# Designing a minibinder for ribosomal protein uS9

The target is the eukaryotic small ribosomal subunit protein uS9.

Target sequence: MPSKGPLQSVQVFGRKKTATAVAHCKRGNGLIKVNGRPLEMIEPRTLQYKLLEPVLLLGKERFAGVDIRVRVKGGGHVAQIYAIRQSISKALVAYYQKYICEFMACLVHIVRPISKN

Starting binder sequence: GEPLSPAALRRRIRRLRRASERFNRDDREIMSFVRALLEDLDDEAAREIRELKRELERMGREMRELAQRAIRVLQEELARKQ

Backbone model:
């Protein structure tokens, strides 16, 4: 019986100059939004490919299992784009680390039983 | 708790193997992503990501070792019941 601790989510920060992005990543259905808008709607369009890079590199299958919501403020448009990309990338890595830790905790109970028979 | 039946043990071993294989696949993809990301980041951001990469590599090794040991423990338990 898995323990559902208080959170199955992670919160991380991305930063570039004065721009700050906060990303929340949780188990979900592949939703990615920035300030309430889909990732594809963020301007300037000339830098939109930088925001899509994590999706293109990891593929849609990796994102199908998580929802990522980003809030960004400060800085200019370019700085915000880099802050958002960093926050998404860090969120995915942090979410994976948490999953590893939870999986390892379950394995420890098998290897180190408190009692036998 | 109550000891597991041989059928339950076989099911748990199978589940654990599948989870470990999925984990190894995900780990390879995440490592590839982190490698690509490092090529495109400035020095300050790259330092943070390199540290995360080192932590993931360490955790992956530990997870694989622990999973192998867990499977072995369950297999030995199954053998005792047969």
């Amino acid at each position: 019986m898995p323990s559902k601790g208080p959170l199955q989510s992670v919160q991380v920060f991305g930063r570039k100059k004065t721009a700050t992005a906060v990303a929340h990543c949780k188990r979900g259905n592949g939703l990615i939004k920035v300030n309430g808008r889909p990732l594809e709607m963020i301007e300037p369009r000339t830098l939109q490919y930088k925001l899509l890079e994590p999706v293109l590199l990891l593929g849609k299958e990796r994102f199908a299992g998580v929802d990522i919501r980003v809030r960004v403020k400060g800085g200019g448009h370019v700085a915000q784009i880099y802050a958002i990309r960093q926050s998404i990338s860090k969120a995915l890595v942090a979410y994976y680390q948490k999953y590893i830790c939870e999986f390892m905790a379950c394995l420890v109970h098998i290897v180190r039983p408190i009692s036998k028979n | 708790g109550e000891p597991l039946s041989p059928a339950a043990l076989r099911r748990r071993i199978r589940r654990l193997r599948r989870a470990s294989e999925r984990f190894n696949r995900d780990d390879r993809e995440i490592m590839s992503f982190v490698r690509a990301l490092l090529e495109d980041l400035d020095d300050e951001a790259a330092r943070e990501i390199r540290e995360l990469k080192r932590e993931l590599e360490r955790m992956g090794r530990e997870m694989r070792e622990l999973a192998q040991r867990a499977i072995r423990v369950l297999q030995e338990e199954l053998a005792r019941k047969q």

None of these binders has been made or assayed, so every structure and binding effect is a prediction.

## The two binder helices and their connecting loop

With Ser20Val/Glu39Lys, the binder comes out ahead of the starting design in the prediction. Both positions lie in helix 1. Ser20 only grazes target Phe103, and Val20, Glu39 and Lys39 make no lasting target contact, so the local contacts do not explain the gain. Elsewhere, binder Leu37, Ile49 and Met63 newly meet target Arg85, Gln86 and Ile100, respectively. Both substitutions are carried forward.

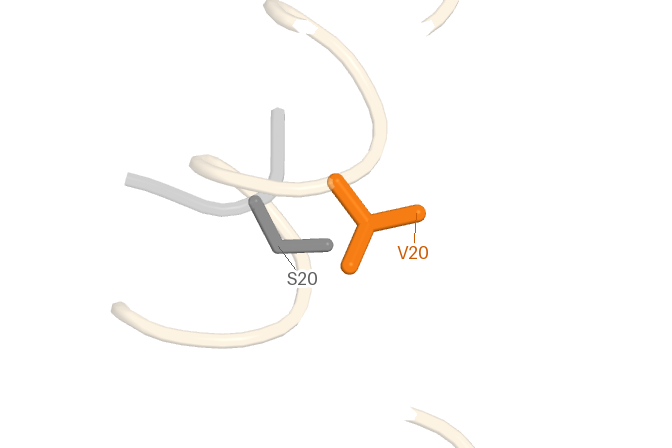
Ser20Val, with the old side chain in gray and the new one in orange; target residues, blue in close-ups, are too distant to appear here. Only one of the repeated predictions is pictured each time, with dashes for its possible hydrogen bonds; a bond that most other predictions lack is treated as absent in the text.

Computed binding goes down with Glu48Asp/Leu66Arg, both in helix 2. Asp48 preserves the salt bridge to target Lys90. Leu66, however, rests against target Met104, Leu107 and Val111, whereas Arg66 keeps only Met104, and the binder shifts. A charged side chain probably suits this nonpolar patch poorly. The pair is dropped.

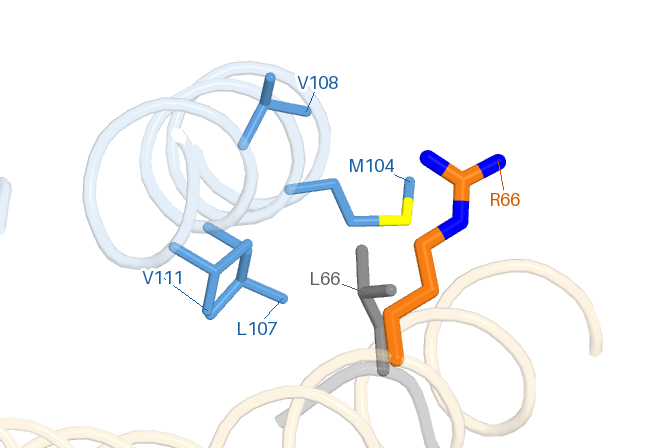
Leu66Arg beside target Met104, Leu107, Val108 and Val111.

Leu41Glu/Leu56Met/Leu66Ala falls far behind the best design so far in the prediction and is discarded. Beforehand, Leu41 in the loop brushes target Tyr82, Leu56 lies against target Val93, Tyr96 and Gln97, and Leu66 covers its nonpolar patch. The new binder cannot be placed reliably. Disturbing two well-seated leucines is a plausible cause, though their effects cannot be separated.

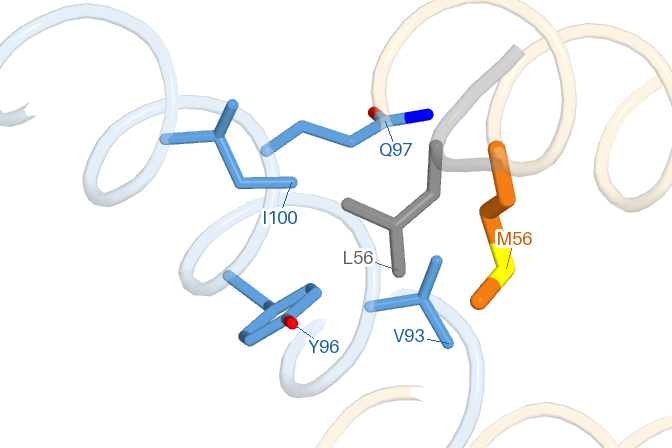
Leu56Met with target Val93, Tyr96, Gln97 and Ile100.

Arg25Trp/Ala45Gln is predicted to diminish binding sharply. In helix 1, Trp25 lies against target Arg62, removing a close approach of like charges. In helix 2, Ala45 hardly reaches target Gln86, while Gln45 hydrogen bonds to the backbone of target Arg15. Both changes look attractive locally, but binder Arg12, Asp26 and Ile49 lose their respective contacts with target Ile110, Tyr96 and Gln86, which may outweigh the gains. Neither substitution is kept.

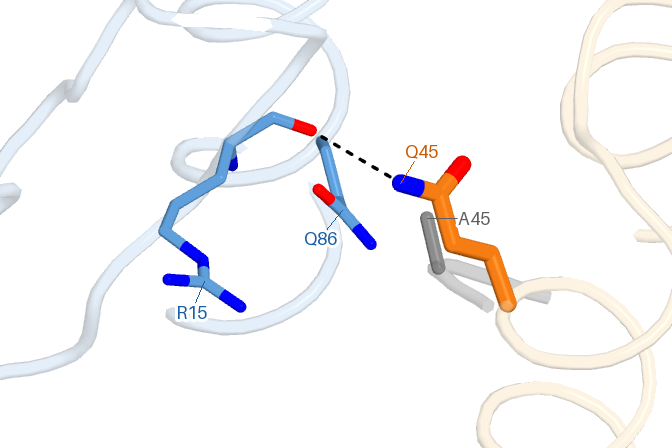
Ala45Gln near target Arg15 and Gln86.

For Leu16Ala/Leu41Phe/Met59His, computed binding goes down steeply, and the set is rejected. Leu16 in helix 1 ordinarily contacts target Phe103 and Leu107, Met59 in helix 2 contacts target Gln97 and Ile100, and Leu41 skims target Tyr82. No dependable complex emerges after the change. Alanine removes nonpolar surface and histidine replaces a flexible chain with a polar ring, either of which could weaken the fit.

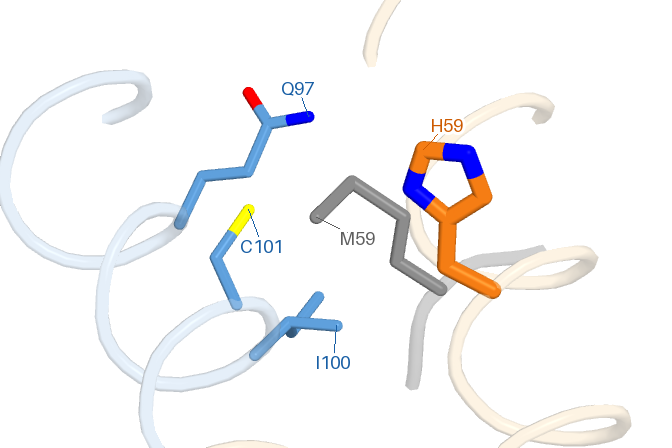
Met59His with target Gln97, Ile100 and Cys101.

Arg12Met/Arg25Tyr/Leu56Phe comes out far behind in the prediction and is set aside. It alters the binder residues next to target Ile110, Arg62 and the Val93 patch, respectively, and leaves the binder's placement uncertain. Both this design and the one containing Leu56Met lack a reliable pose, suggesting that position 56 needs the shape of leucine as well as its hydrophobicity, although neither isolates it.

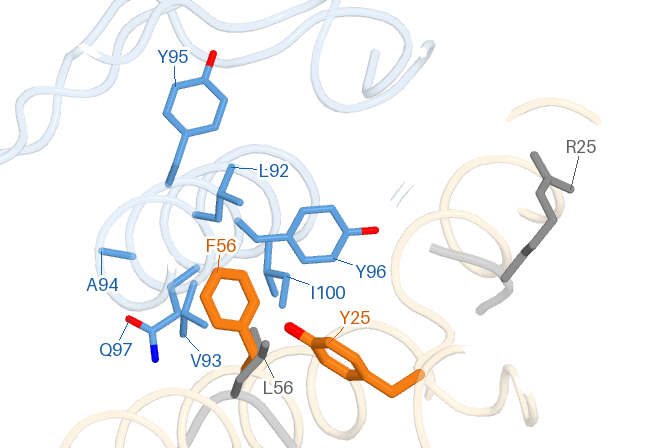
Leu56Phe and Arg25Tyr, laid onto the earlier design's pose, with target residues including Val93, Tyr96, Gln97 and Ile100.

The pair Glu29Ile/Leu66Phe is predicted to diminish binding. Position 29 in helix 1 trades a salt bridge with target Arg62 for nonpolar contact with target Leu58. Phe66 keeps target Leu107 and Val111 but exchanges Met104 for Val108. The binder shifts, and its Leu16 and Phe23 part from target Phe103 and Tyr96, respectively. The new contacts seem to cost established ones, and the pair is not retained.

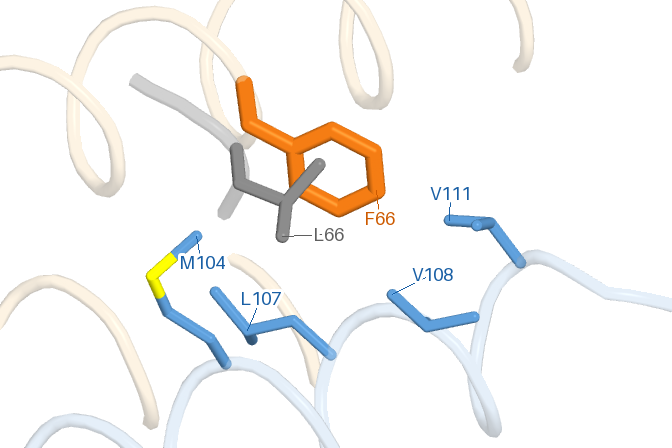
Leu66Phe against target Met104, Leu107, Val108 and Val111.

## The target surface around Pro54, Arg85 and Gln97

Computed binding goes up with Ala36Pro/Leu52Arg/Lys53Met. In helix 1, Ala36 only skims target Leu57 and Arg85, whereas Pro36 settles against target Pro54. In helix 2, Leu52 contacts target Lys90, while Arg52 lies along target Val93 and hydrogen bonds to target Gln97. Arginine may suit this site because it combines a long aliphatic stem with a polar tip. Met53 just reaches target Val93, where Lys53 has no steady partner. Although proline often strains a helix, the combination tolerates it, and all three substitutions are carried forward.

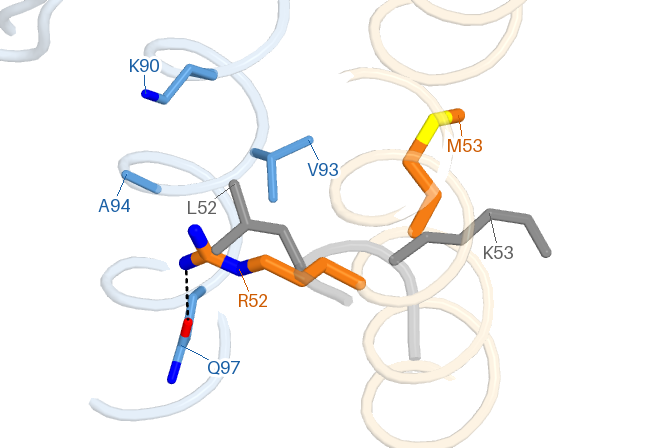
Leu52Arg and Lys53Met with target Lys90, Val93, Ala94 and Gln97.

Phe33Gln/Ala67Met/Ala70Leu comes out far behind this updated design in the prediction. Phe33 in helix 1 sits among target Pro54, Val55, Leu58, Phe63 and Leu92. Gln33 retains only Leu58 and Phe63 of these, and its hydrogen bond to target Glu61 probably cannot repay the lost burial. In helix 2, Met67 adds target Phe103, and Leu70 moves from target Ile110 to Leu107 and Val111 as the binder shifts. None is kept.

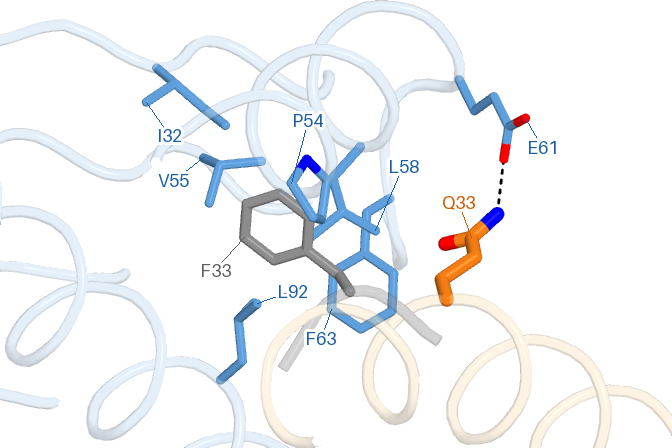
Phe33Gln among target Pro54, Val55, Leu58, Glu61, Phe63 and Leu92.

With Phe23Ile/Leu37Tyr/Ala70Leu, computed binding goes down. Tyr37 retains the leucine's contacts with target Arg85 and Ile88, adds target Leu51 and Pro54, and hydrogen bonds to the Leu51 backbone. Ile23, however, loses the phenylalanine's contact with target Tyr96. Leu70 again leaves target Ile110, and binder Met63 again loses target Leu107. These losses may outweigh what tyrosine adds, and the design is dropped.

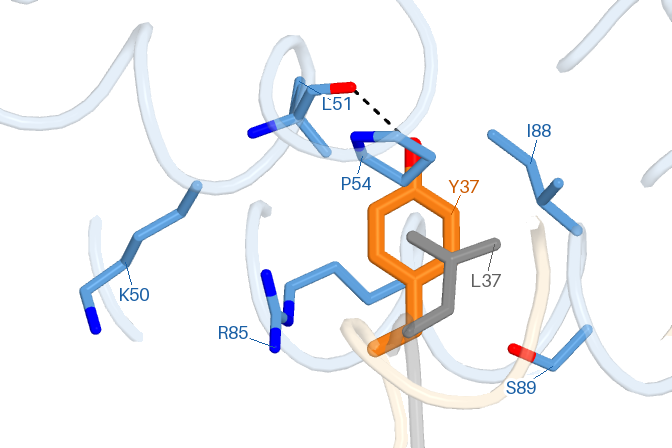
Leu37Tyr with target Leu51, Pro54, Arg85 and Ile88.

Asp26Asn/Leu37Val/Arg69Lys is predicted to boost binding. In helix 1, Asn26 keeps the aspartate's contact with target Ala64 and also meets target Tyr96, forming a hydrogen bond to it. Val37 still touches target Arg85 but gives up target Ile88 and a backbone hydrogen bond, while Lys69 in helix 2 largely withdraws from target Val111. The neutral amide at position 26 offers the most visible explanation, though it is not tested alone. This becomes the best design so far.

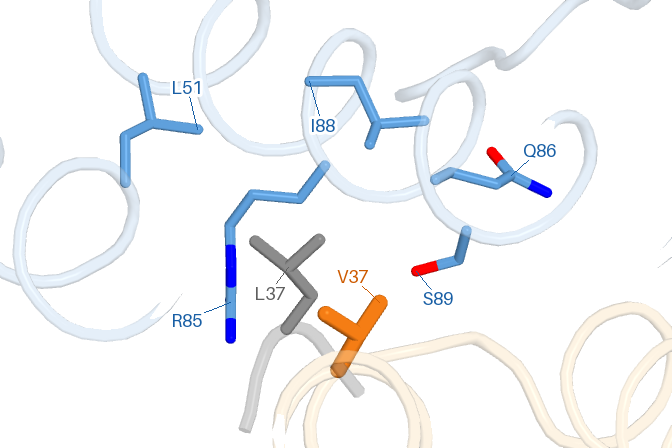
Leu37Val with target Leu51, Arg85, Gln86, Ile88 and Ser89.

## Charged edges and the patch around target Phe63

In the prediction, Arg15Leu/Glu29Arg/Ala67Val comes out behind. Binder Glu29 by now rests against target Leu58 and Phe63, and Arg29 abandons both for a salt bridge with target Glu61. Leu15 loses only a faint contact with target Met1. Val67 reaches target Phe103, while binder Leu16 loses that partner. The new charge pair apparently does not offset the lost packing, and the substitutions are discarded.

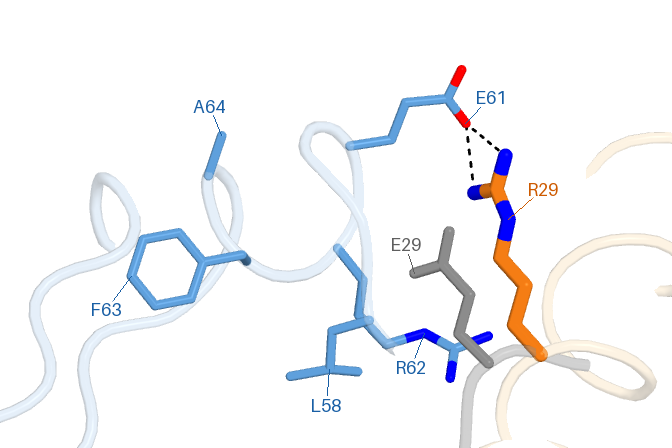
Glu29Arg near target Leu58, Glu61, Arg62 and Phe63.

Asp40Phe/Glu48Asp/Leu74Ile leaves computed binding essentially unchanged. Asp40 in helix 1 forms salt bridges with target Lys50 and Arg85, whereas Phe40 lies against target Glu53, Pro54, Leu57, Arg85 and Ser89 in a different binding pose. In helix 2, Asp48 loses a marginal contact with target Lys90, and position 74 moves from target Ile110 to Ile114. One set of interactions seems to compensate for another. The best design so far is retained.

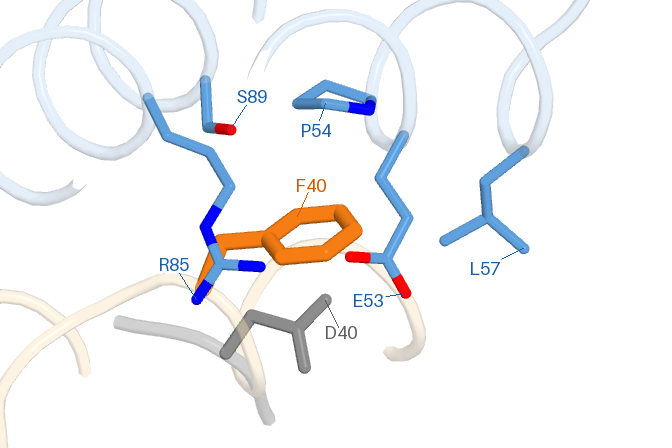
Asp40Phe, with the old binder laid onto the new pose, beside target Glu53, Pro54, Leu57, Arg85 and Ser89.

Phe33Leu/Glu62Arg is predicted to diminish binding greatly and is rejected. Phe33 at this stage contacts target Pro54, Ile88 and Leu92, while Leu33 reaches target Pro54 and Phe63. In helix 2, the new arginine mostly loses the glutamate's contact with target Met104. Taken with Phe33Gln, the result suggests that this pocket favors a large aromatic ring over smaller side chains, polar or not.

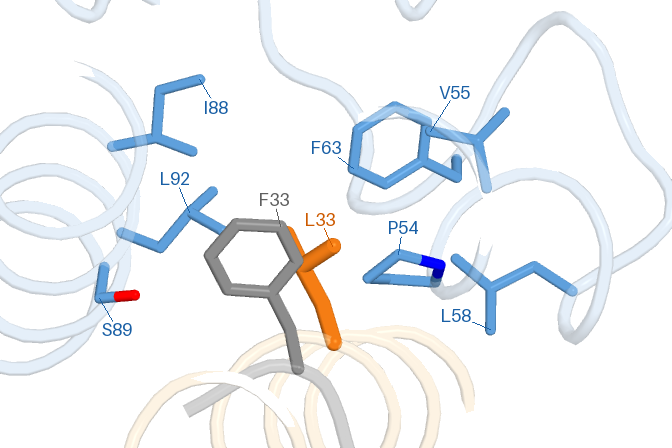
Phe33Leu among target Pro54, Phe63, Ile88 and Leu92.

## The target's helical surface from Tyr96 to Val111

Computed binding goes down markedly with Val37Asp/Met59Asn/Leu66Ala. Asp37 stays against target Arg85, adding a salt bridge to it and a hydrogen bond to target Ser89. Meanwhile Asn59 loses target Gln97, and Ala66 loses target Leu107 and Val111. Shortening two nonpolar side chains on helix 2 probably costs more than the polar bonds return, especially as aspartate must shed water to form them. The set is dropped.

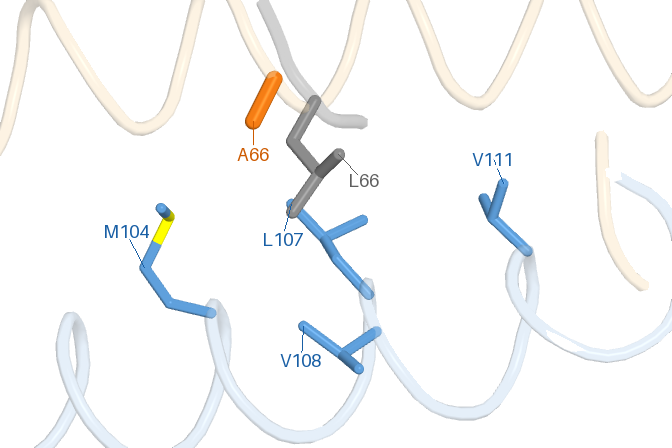
Leu66Ala opposite target Met104, Leu107, Val108 and Val111.

Glu29Met/Ala67Pro/Leu74Ile lands far behind in the prediction. Met29 adds target Arg62 and Ala64 to the glutamate's partners, Pro67 adds target Phe103, and Ile74 again moves to target Ile114. Binder Leu16, however, loses both target Phe103 and Leu107. Proline may distort helix 2 here, and every replacement of Ala67 coincides with Leu16 leaving target Phe103, which hints at crowding. Nothing is carried forward.

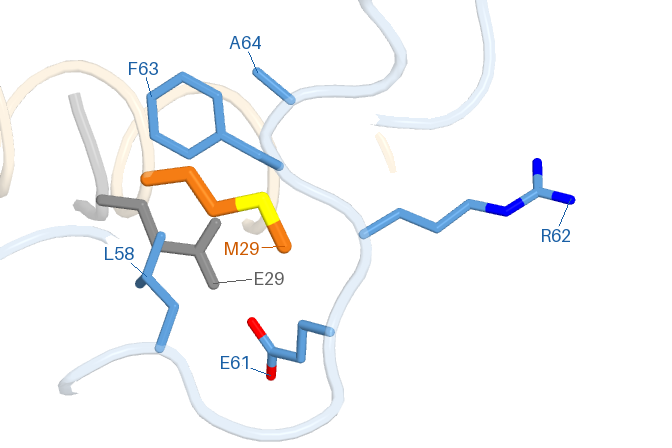
Glu29Met with target Leu58, Arg62, Phe63 and Ala64.

With Ala19Leu/Asp42Tyr/Glu48Gln, computed binding goes down by a wide margin. Ala19 in helix 1 touches target Phe103, and Leu19 extends to target Cys106 and Leu107 as well. The binder shifts and its Leu16 loses target Phe103 and Leu107, so the larger residue appears to displace its neighbor. Tyr42 in the loop and Gln48 lose only glancing contacts with target Lys16 and Lys90. The design is set aside.

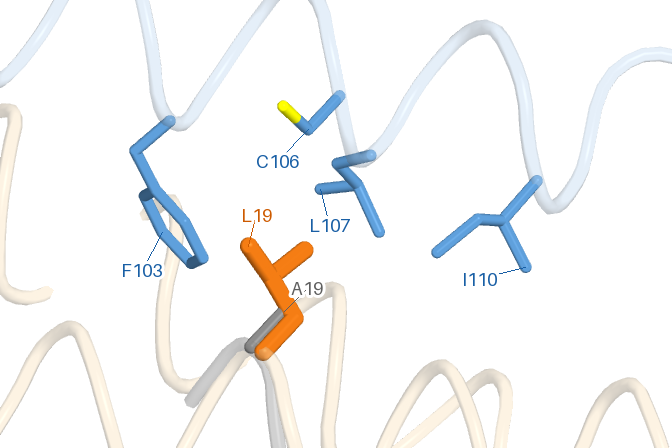
Ala19Leu, with the old binder laid onto the new pose, beside target Phe103, Cys106, Leu107 and Ile110.

Phe23Ile/Ala45Leu/Glu62Arg is predicted to diminish binding severely and is not kept. Before the change, binder Phe23 lies against target Tyr96, Tyr99 and Ile100, Ala45 grazes target Gln86, and Glu62 contacts target Met104. The new complex is too uncertain to interpret. Phe23Ile and Glu62Arg each occur in another design that comes out behind, so either could contribute.

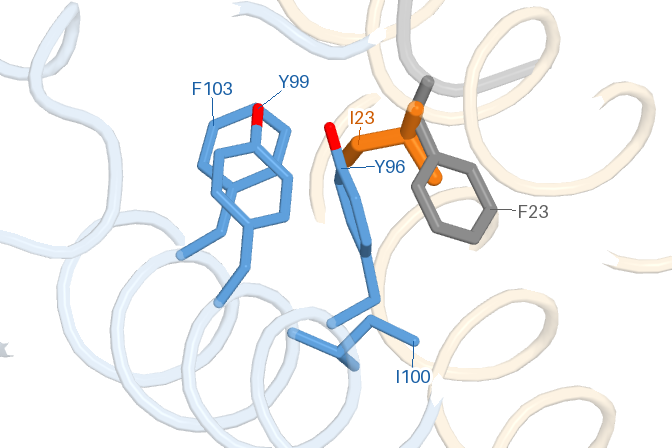
Phe23Ile, laid onto the earlier design's pose, with target Tyr96, Tyr99, Ile100 and Phe103.

## The interface as a whole

The best design overall carries Ser20Val/Asp26Asn/Ala36Pro/Leu37Val/Glu39Lys/Leu52Arg/Lys53Met/Arg69Lys. It comes out far ahead of the starting design in the prediction, and its interface is modelled with confidence.

Final binder sequence: GEPLSPAALRRRIRRLRRAVERFNRNDREIMSFVRPVLKDLDDEAAREIRERMRELERMGREMRELAQKAIRVLQEELARKQ

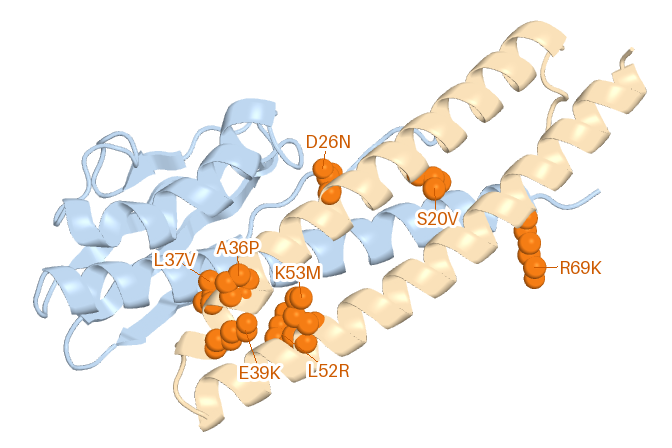
The final complex, with the target in pale blue, the binder in pale orange and the side chains that differ from the start as orange spheres.

The predictions favor a closely fitted nonpolar face spread over both binder helices, although each position's role is inferred from substitutions made in groups. On helix 1, they favor aromatic rings at Phe33, against target Pro54, Ile88 and Leu92, and at Phe23, against target Tyr96, Tyr99 and Ile100, with Leu16 on target Phe103 and Leu107. On helix 2, Leu56, Met59, Met63 and Leu66 supply medium-sized nonpolar side chains along the target from Val93 to Val111. Alanine at binder positions 19, 67 and 70 appears to leave these residues room.

Around this face, the favored design uses Asn26 and Arg52 to hydrogen bond to target Tyr96 and Gln97, a compact Val37 beside target Arg85, and Glu29 along target Leu58 and Phe63. Binder Asp40 pairs with target Lys50 and Arg85, though a design with phenylalanine there fares about as well in another pose. The predictions argue against shrinking the nonpolar anchors or making them polar, placing aromatic rings at positions 56 and 66, enlarging the interface alanines, and gaining a salt bridge or hydrogen bond at the expense of the central packing.